Interviewer: A lone cysteine sits among the helical, largely hydrophobic residues of this site on a methyltransferase FkbM domain-containing protein from Hyphomicrobiales.

The target sequence is: MRLPIGLLRSLIIYYCQPWRRIALKRLYAEFLEDDALVFDIGAHVGNHTRTFLALGCRVVALEPQPDFADFLEKTLRGPRVFLVREAAGARVGQTELRISSRHPTVSTISESWIDAVKWSPGFRHVRWDEVVSVPMTTLDALISVHGCPKFCKIDVEGAEADILNGLSHPIDILSFEYIPAAIEVAEACLERIRQLGSYRFNRIVGEQQRFKHAEWLEADAMLRILRGMDESERSGNLYARLNR

The starting minibinder is: REDILKFFNEQADDDGDEEVFKIIAKSFMENSHKNHGSGEVDELRRLLERALKEFRRRRRRRR

This is the structural model for those sequences.
């Protein structure tokens, strides 16, 4: 099987650094246990899905990008993983996926996200040169089929707020990426999550794989941090945990 | 090249990582043959060499 060179690049970056896998497993073990249900929204090359499976979790993995989805179908097998070749969004239907053939991990359904990031230092060499129509589902629809997950990881390059608009149930733990060049996406996600339930927030900066804040923050405190970022700051992942 | 294969064999996980590493190795070899000397193949080789260097560094520290 011959892979597109962009997919091969992604595989080398994510799989040929085994210390990252160990650190990731350590992080997720803090809140995931055997048999927990996880939604991996934007599974990409499956490195996070494999980590969840190694922890004994059951995983529903969404990946609409054809090259990644073909790879995942070939390499992710077993009774604890269910691959869905659909995008997630605010409604069930069809949508257009903008693909970068050379940098497929930044493929997105969000043109406004592309406009926000395309001139940023990390994205100047990225070209979105292909478009494909893909089916779209919602988190509510996934929950109706698979049950409510303990953890939902959302990493879909700009569509995170739309995905949360398709969710009407609080999920115990949510995560989504923040990118300073498109920080309004993370702000919208946080606002939507606070409407779903009483949450506390933390973040992981870059590839550090440890929570930045000693105590989890209220929504307003996290929003102040996000609003204070400039485009030169590192991206990361926000985590929201439902108050018990 | 042989270092890459040894690396992949040592990183094989029980369930799925072995197949992924086989796919990476095969695809890299095929792209190297067809695109010999291209900047894209050189970039991939550089990424792999950096990963191998860091892997060897971390393995020495674990012992």
């Amino acid at each position: 099987m011959r892979l597109p060179i962009g997919l091969l690049r992604s595989l080398i970056i994510y799989y040929c650094q085994p210390w990252r896998r160990i650190a990731l497993k350590r992080l997720y073990a803090e809140f995931l246990e055997d048999d927990a249900l996880v939604f991996d929204i934007g599974a990409h090359v499956g490195n996070h899905t494999r980590t969840f499976l190694a922890l004994g979790c059951r995983v529903v993995a969404l990946e609409p990008q054809p090259d990644f989805a073909d790879f995942l179908e070939k390499t992710l097998r077993g009774p604890r993983v269910f691959l869905v070749r659909e995008a997630a969004g605010a409604r069930v239907g069809q949508t257009e996926l903008r693909i970068s053939s050379r940098h497929p991990t930044v493929s997105t359904i969000s043109e406004s996200w592309i406009d926000a990031v395309k001139w940023s230092p990390g994205f100047r060499h990225v070209r979105w040169d292909e478009v494909v129509s893909v089916p779209m589902t919602t988190l509510d629809a996934l929950i109706s089929v698979h049950g409510c997950p303990k953890f939902c990881k959302i990493d879909v390059e700009g569509a995170e707020a739309d995905i949360l608009n398709g969710l009407s149930h609080p999920i115990d733990i949510l995560s989504f990426e923040y990118i300073p060049a498109a920080i309004e996406v993370a702000e919208a996600c946080l606002e939507r999550i606070r409407q779903l339930g009483s949450y506390r927030f933390n973040r992981i900066v870059g590839e550090q794989q440890r929570f930045k804040h000693a105590e989890w923050l209220e929504a307003d405190a996290m929003l102040r941090i996000l609003r204070g970022m400039d485009e030169s700051e590192r991206s990361g992942n926000l985590y929201a945990r439902l108050n018990r | 090249r042989e270092d890459i294969l040894k690396f992949f064999n040592e990183q094989a996980d029980d369930d799925g990582d072995e197949e992924v590493f086989k796919i990476i190795a095969k695809s890299f070899m095929e792209n190297s043959h067809k695109n010999h000397g291209s900047g894209e193949v050189d970039e991939l080789r550089r990424l792999l060499e950096r990963a191998l260097k860091e892997f060897r560094r971390r393995r020495r520290r674990r012992r």

What is our evidence?

Designer: Every structure and binding outcome here comes from computational prediction, with nothing measured.

Interviewer: The first trial is Q11V, in the binder's first helix, where glutamine rests against target Pro18. What happens?

Designer: The predicted effect is neutral, so the starting design remains the running best. Valine makes no lasting target contact, suggesting that glutamine's contributes little.

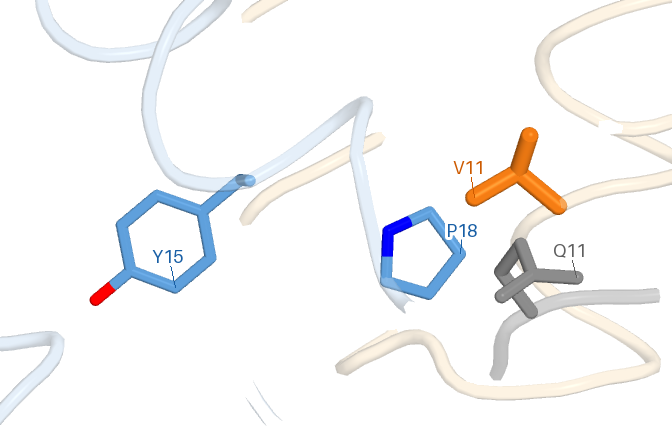
Q11V near target Tyr15 and Pro18, with the old side chain gray, the new one orange and target residues blue. In every panel, a dashed line is a polar contact in that particular model; the text follows the consensus of the predictions, so the two can differ.

Interviewer: K34D replaces a second-helix lysine lying against target Arg2, another positive charge.

Designer: Predicted affinity is about the same, and lysine stays. Aspartate forms a salt bridge with that arginine, but water may weaken the pairing too much for it to matter.

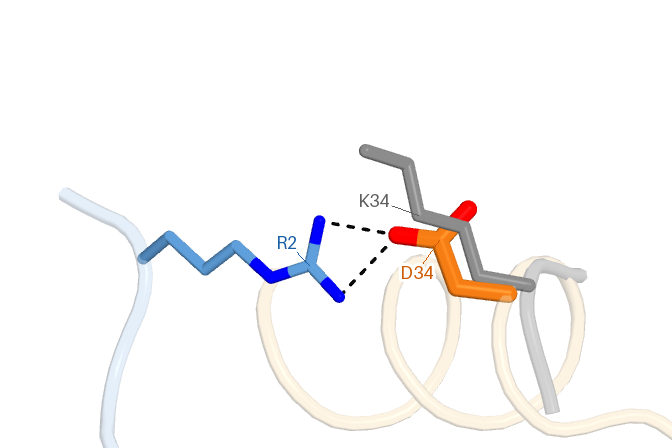
K34D beside target Arg2.

Interviewer: F21Y adds a hydroxyl to a second-helix ring touching target Tyr15 and Cys16.

Designer: It is roughly level by the score and isn't kept. Tyrosine still meets target Tyr15 and hydrogen-bonds to its backbone, but leaves the cysteine. Gain and loss may cancel.

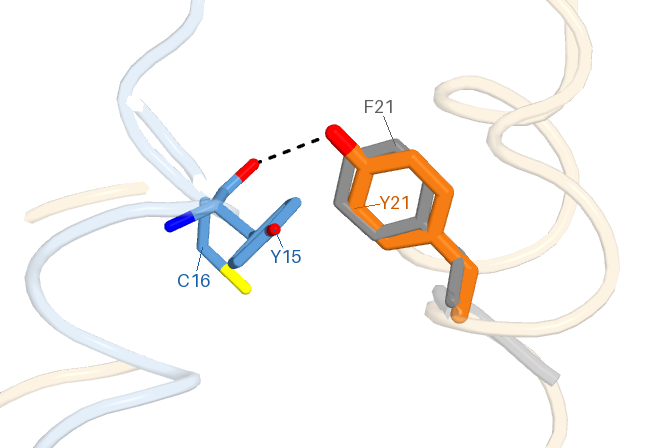
F21Y with target Tyr15 and Cys16.

Interviewer: What about A51F, in the third helix, where alanine touches target Cys16?

Designer: Predicted affinity increases greatly, making this the running best. Phenylalanine spans target Ile12, Ile13, Cys16 and Gln17, and binder Leu48 now reaches the cysteine too. The ring probably buries hydrophobic surface that a methyl group leaves open.

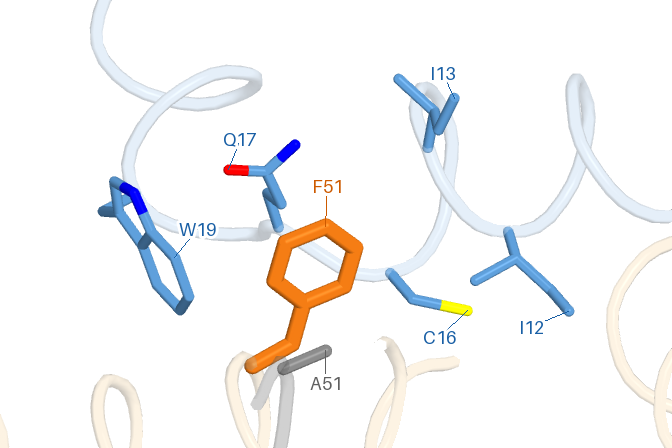
A51F among target Ile12, Ile13, Cys16 and Gln17.

Interviewer: On that design, F21A removes a ring now resting only on target Tyr15.

Designer: The predicted effect is negative, so phenylalanine stays. Alanine has no steady partner, and binder Asp17 loses its salt bridge to target Arg50. Position 21 seems to need enough bulk to reach the tyrosine.

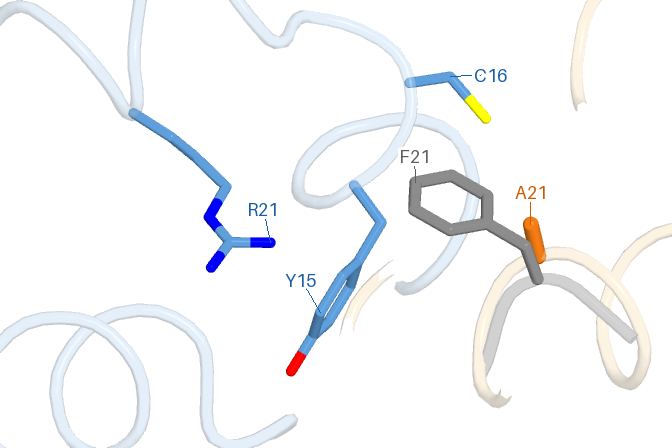
F21A near target Tyr15, Cys16 and Arg21.

Interviewer: F51D puts an acid where the ring covers target Ile12, Ile13, Cys16 and Gln17.

Designer: It is far inferior by the score and is dropped. Aspartate keeps the cysteine and glutamine contacts, even hydrogen-bonding to the latter, but loses the isoleucines. A polar bond apparently cannot replace that hydrophobic cover.

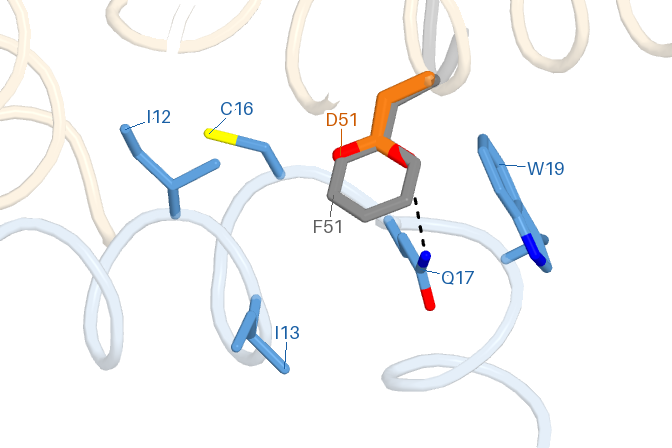
F51D facing target Ile12, Ile13, Cys16 and Gln17.

Interviewer: And F51T, with threonine replacing the same ring on that patch?

Designer: Predicted affinity decreases sharply, and binder Phe51 remains. Threonine reaches only target Cys16, while binder Leu44 and Leu48 also lose contacts. Since threonine is uncharged, missing nonpolar bulk looks like the problem it shares with aspartate.

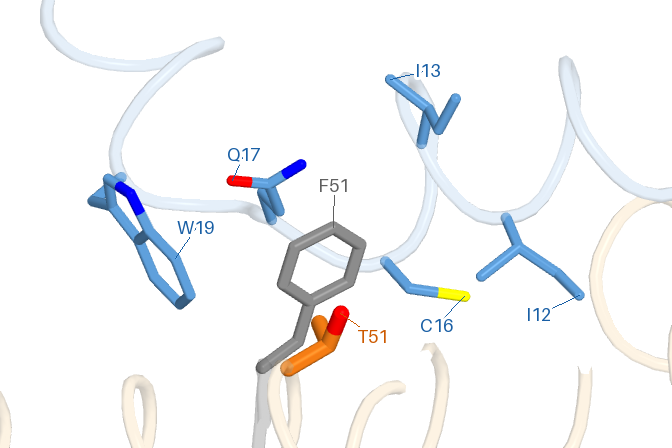
F51T with target Ile12, Ile13, Cys16 and Gln17.

Interviewer: E43R reverses the charge of a third-helix glutamate paired with target Arg9.

Designer: This swap has a negative predicted effect and is set aside. The salt bridge disappears, and the new arginine sits near target Arg102, where repulsion is a likely cost.

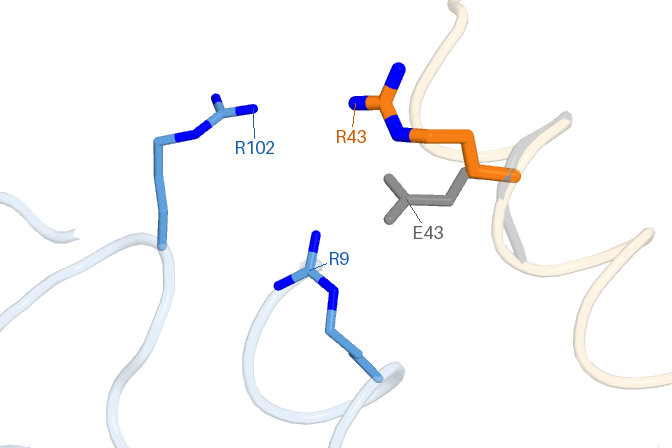
E43R near target Arg9 and Arg102.

Interviewer: F28L changes a second-helix residue that just grazes target Leu8.

Designer: Predicted affinity hardly moves, so the running best stands. Leucine is equally peripheral. Binder Glu43 loses its bridge to target Arg9 here, suggesting that this pairing is dispensable.

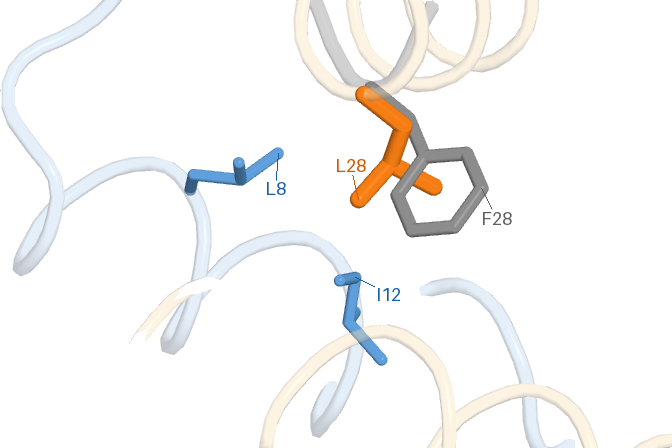
F28L beside target Leu8 and Ile12.

Interviewer: E19D shortens a second-helix glutamate that touches target Thr75 and pairs with target Arg77.

Designer: The predicted effect is neutral, and glutamate stays. Aspartate pairs with target Arg50 instead, plausibly an even trade between arginines.

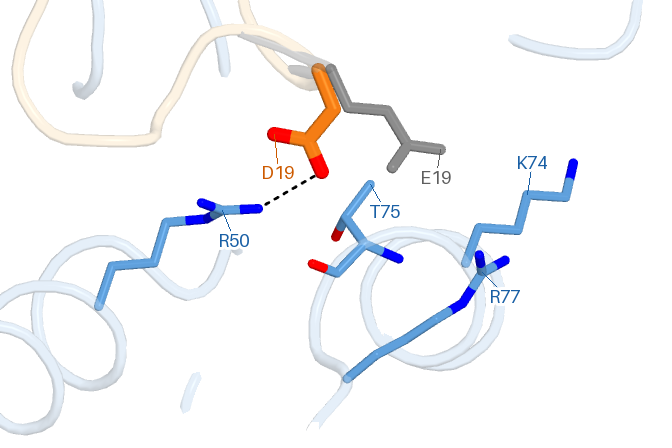
E19D among target Arg50, Lys74, Thr75 and Arg77.

Interviewer: Q11M returns to the glutamine against target Pro18. How does it fare?

Designer: It is superior by the score and joins A51F in the running best. Methionine keeps the proline contact and extends to target Cys16. Its flexible, nonpolar chain probably suits this surface better than glutamine's amide, while reaching farther than valine.

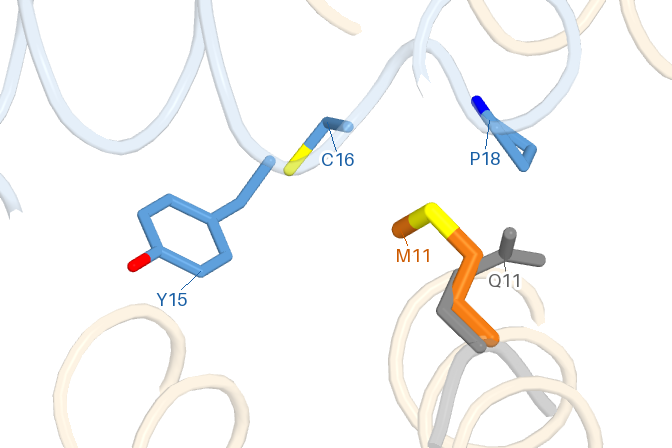
Q11M with target Tyr15, Cys16 and Pro18.

Interviewer: F51L puts leucine in place of the ring on target Ile12, Ile13, Cys16 and Gln17.

Designer: Predicted affinity decreases, so the ring is retained. Leucine holds most of the patch but misses target Ile13, and binder Leu44 and Leu48 again lose contacts. Hydrophobicity alone seems insufficient without phenylalanine's breadth.

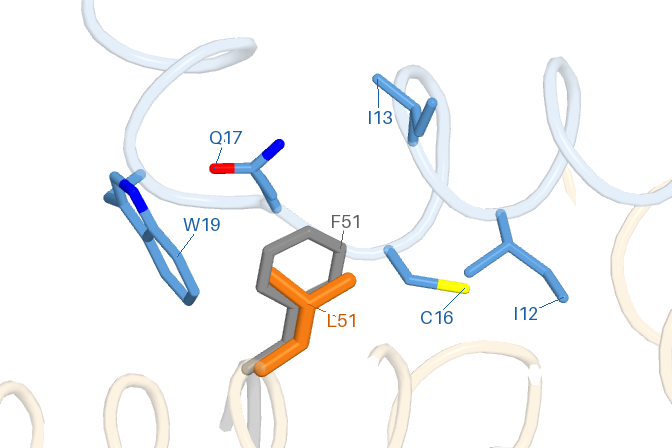
F51L facing target Ile12, Ile13, Cys16 and Gln17.

Interviewer: S27V replaces a second-helix serine nestled against target Leu3 and Leu8.

Designer: The predicted effect is negative, and serine stays. Valine touches the same leucines, so the local contacts don't explain it. Its branched side chain may fit the space or the helix less comfortably.

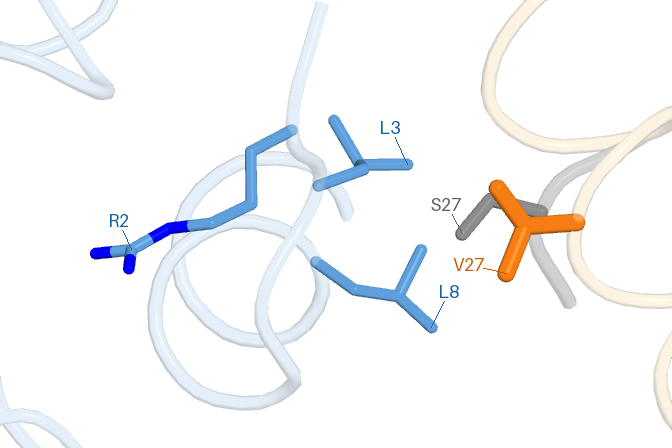
S27V near target Arg2, Leu3 and Leu8.

Interviewer: F21I exchanges the ring on target Tyr15 for a branched aliphatic chain.

Designer: Predicted affinity increases, and the swap is carried forward. Isoleucine keeps the tyrosine contact, binder Asp17 and Ile24 now meet that ring too, and Ile24 also gains target Ile12. Its shape may let neighbors settle closer than an aromatic does, while supplying bulk that alanine lacks.

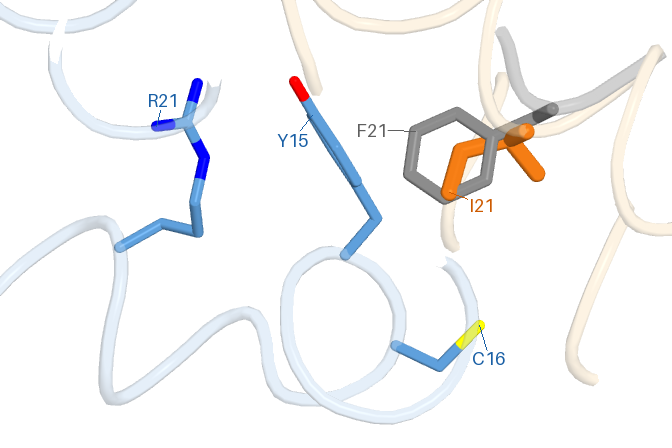
F21I with target Tyr15, Cys16 and Arg21.

Interviewer: G16H gives a side chain to a binder loop glycine that only brushes target Arg50.

Designer: The designs are about equal by the score, so glycine remains. Histidine merely skims target Arg21, Arg50 and Ala54, apparently too loosely to help.

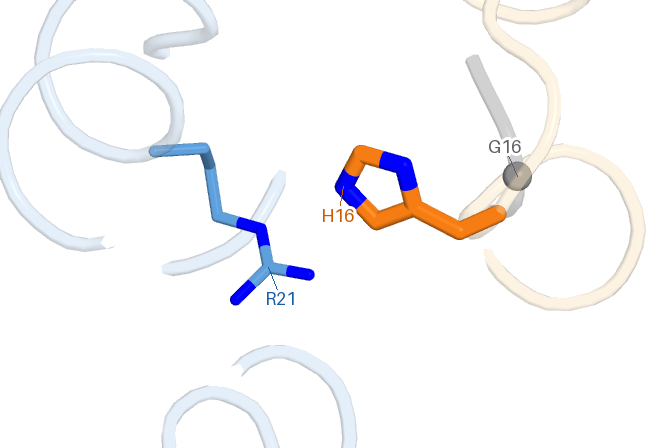
G16H near target Arg21.

Interviewer: V20I enlarges a second-helix valine lying against target Tyr15 and Phe71.

Designer: Predicted affinity is essentially unchanged, and valine stays. Isoleucine keeps those partners and adds target Arg50 and Thr75, so extra contacts alone don't guarantee a gain.

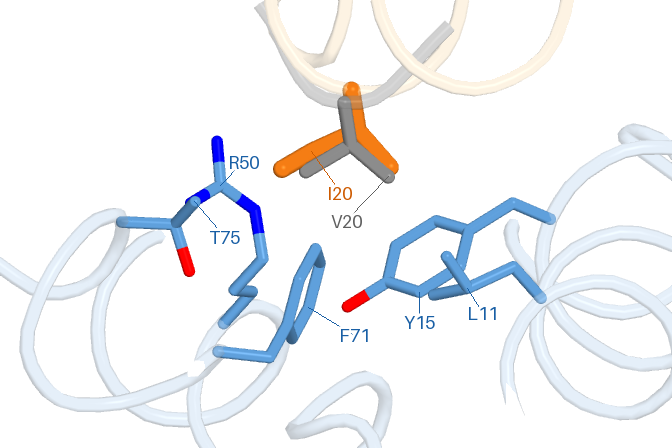
V20I among target Tyr15, Arg50, Phe71 and Thr75.

Interviewer: E43D shortens the glutamate that now forms salt bridges with target Arg9 and Arg102.

Designer: The predicted effect is neutral, and the swap isn't adopted. Aspartate loses those bridges and scarcely reaches target Arg9. Together with E43R, this suggests that avoiding positive charge matters more here than making the pairs.

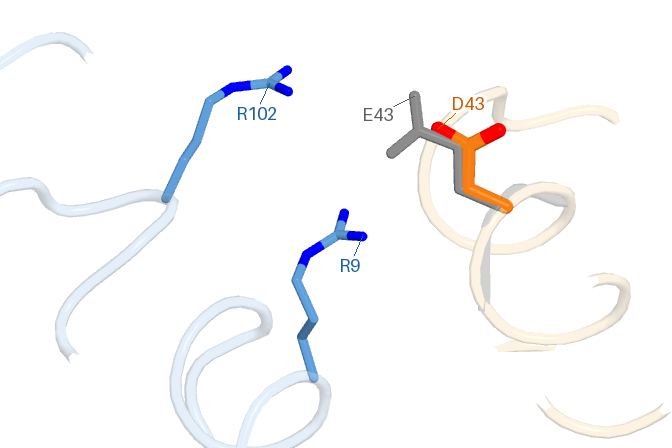
E43D beside target Arg9 and Arg102.

Interviewer: What does E19D do on the current running best, where glutamate pairs only with target Arg77?

Designer: Predicted affinity again holds steady, leaving glutamate in place. Aspartate switches to target Arg50 as before, so either arginine seems an adequate partner.

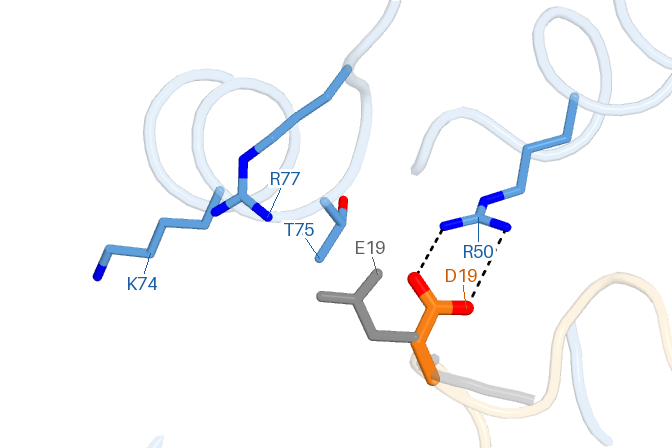
E19D with target Arg50, Lys74, Thr75 and Arg77.

Interviewer: Which design is best overall?

Designer: Q11M+F21I+A51F, which is far superior to the start by the score and has a confidently predicted interface.

Its sequence is: REDILKFFNEMADDDGDEEVIKIIAKSFMENSHKNHGSGEVDELRRLLERFLKEFRRRRRRRR

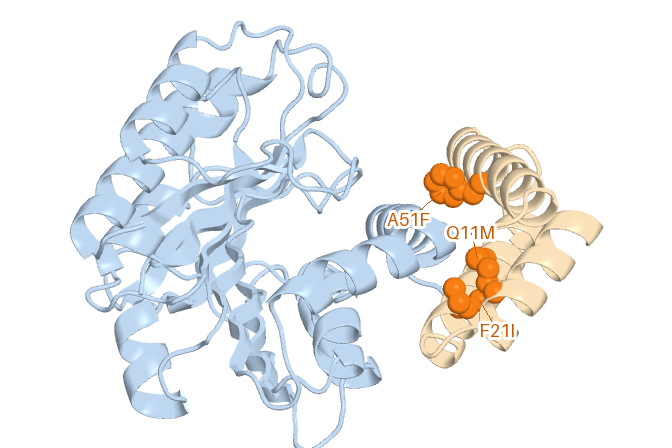
The final complex, with the target pale blue, the binder pale orange and the side chains of Q11M+F21I+A51F as orange spheres.

Interviewer: So what does this target want from a binder?

Designer: The predictions favor well-fitted hydrophobic cover around target Cys16. Binder position 51 matters most, with phenylalanine reaching across target Ile12 and Ile13. Position 11 favors a long nonpolar chain such as methionine beside target Pro18, and position 21 favors isoleucine against target Tyr15. Binder Ile24, Leu44, Leu47 and Leu48 extend this modelled core, and binder Phe55 meets target Trp19, though no swap tests them.

Around the rim, binder acids at 17, 19 and 43 face target arginines, with either acid tolerated at 19 and 43. The predictions disfavor smaller or polar residues at binder position 51, alanine at 21, valine in place of serine at 27, and arginine's positive charge at 43.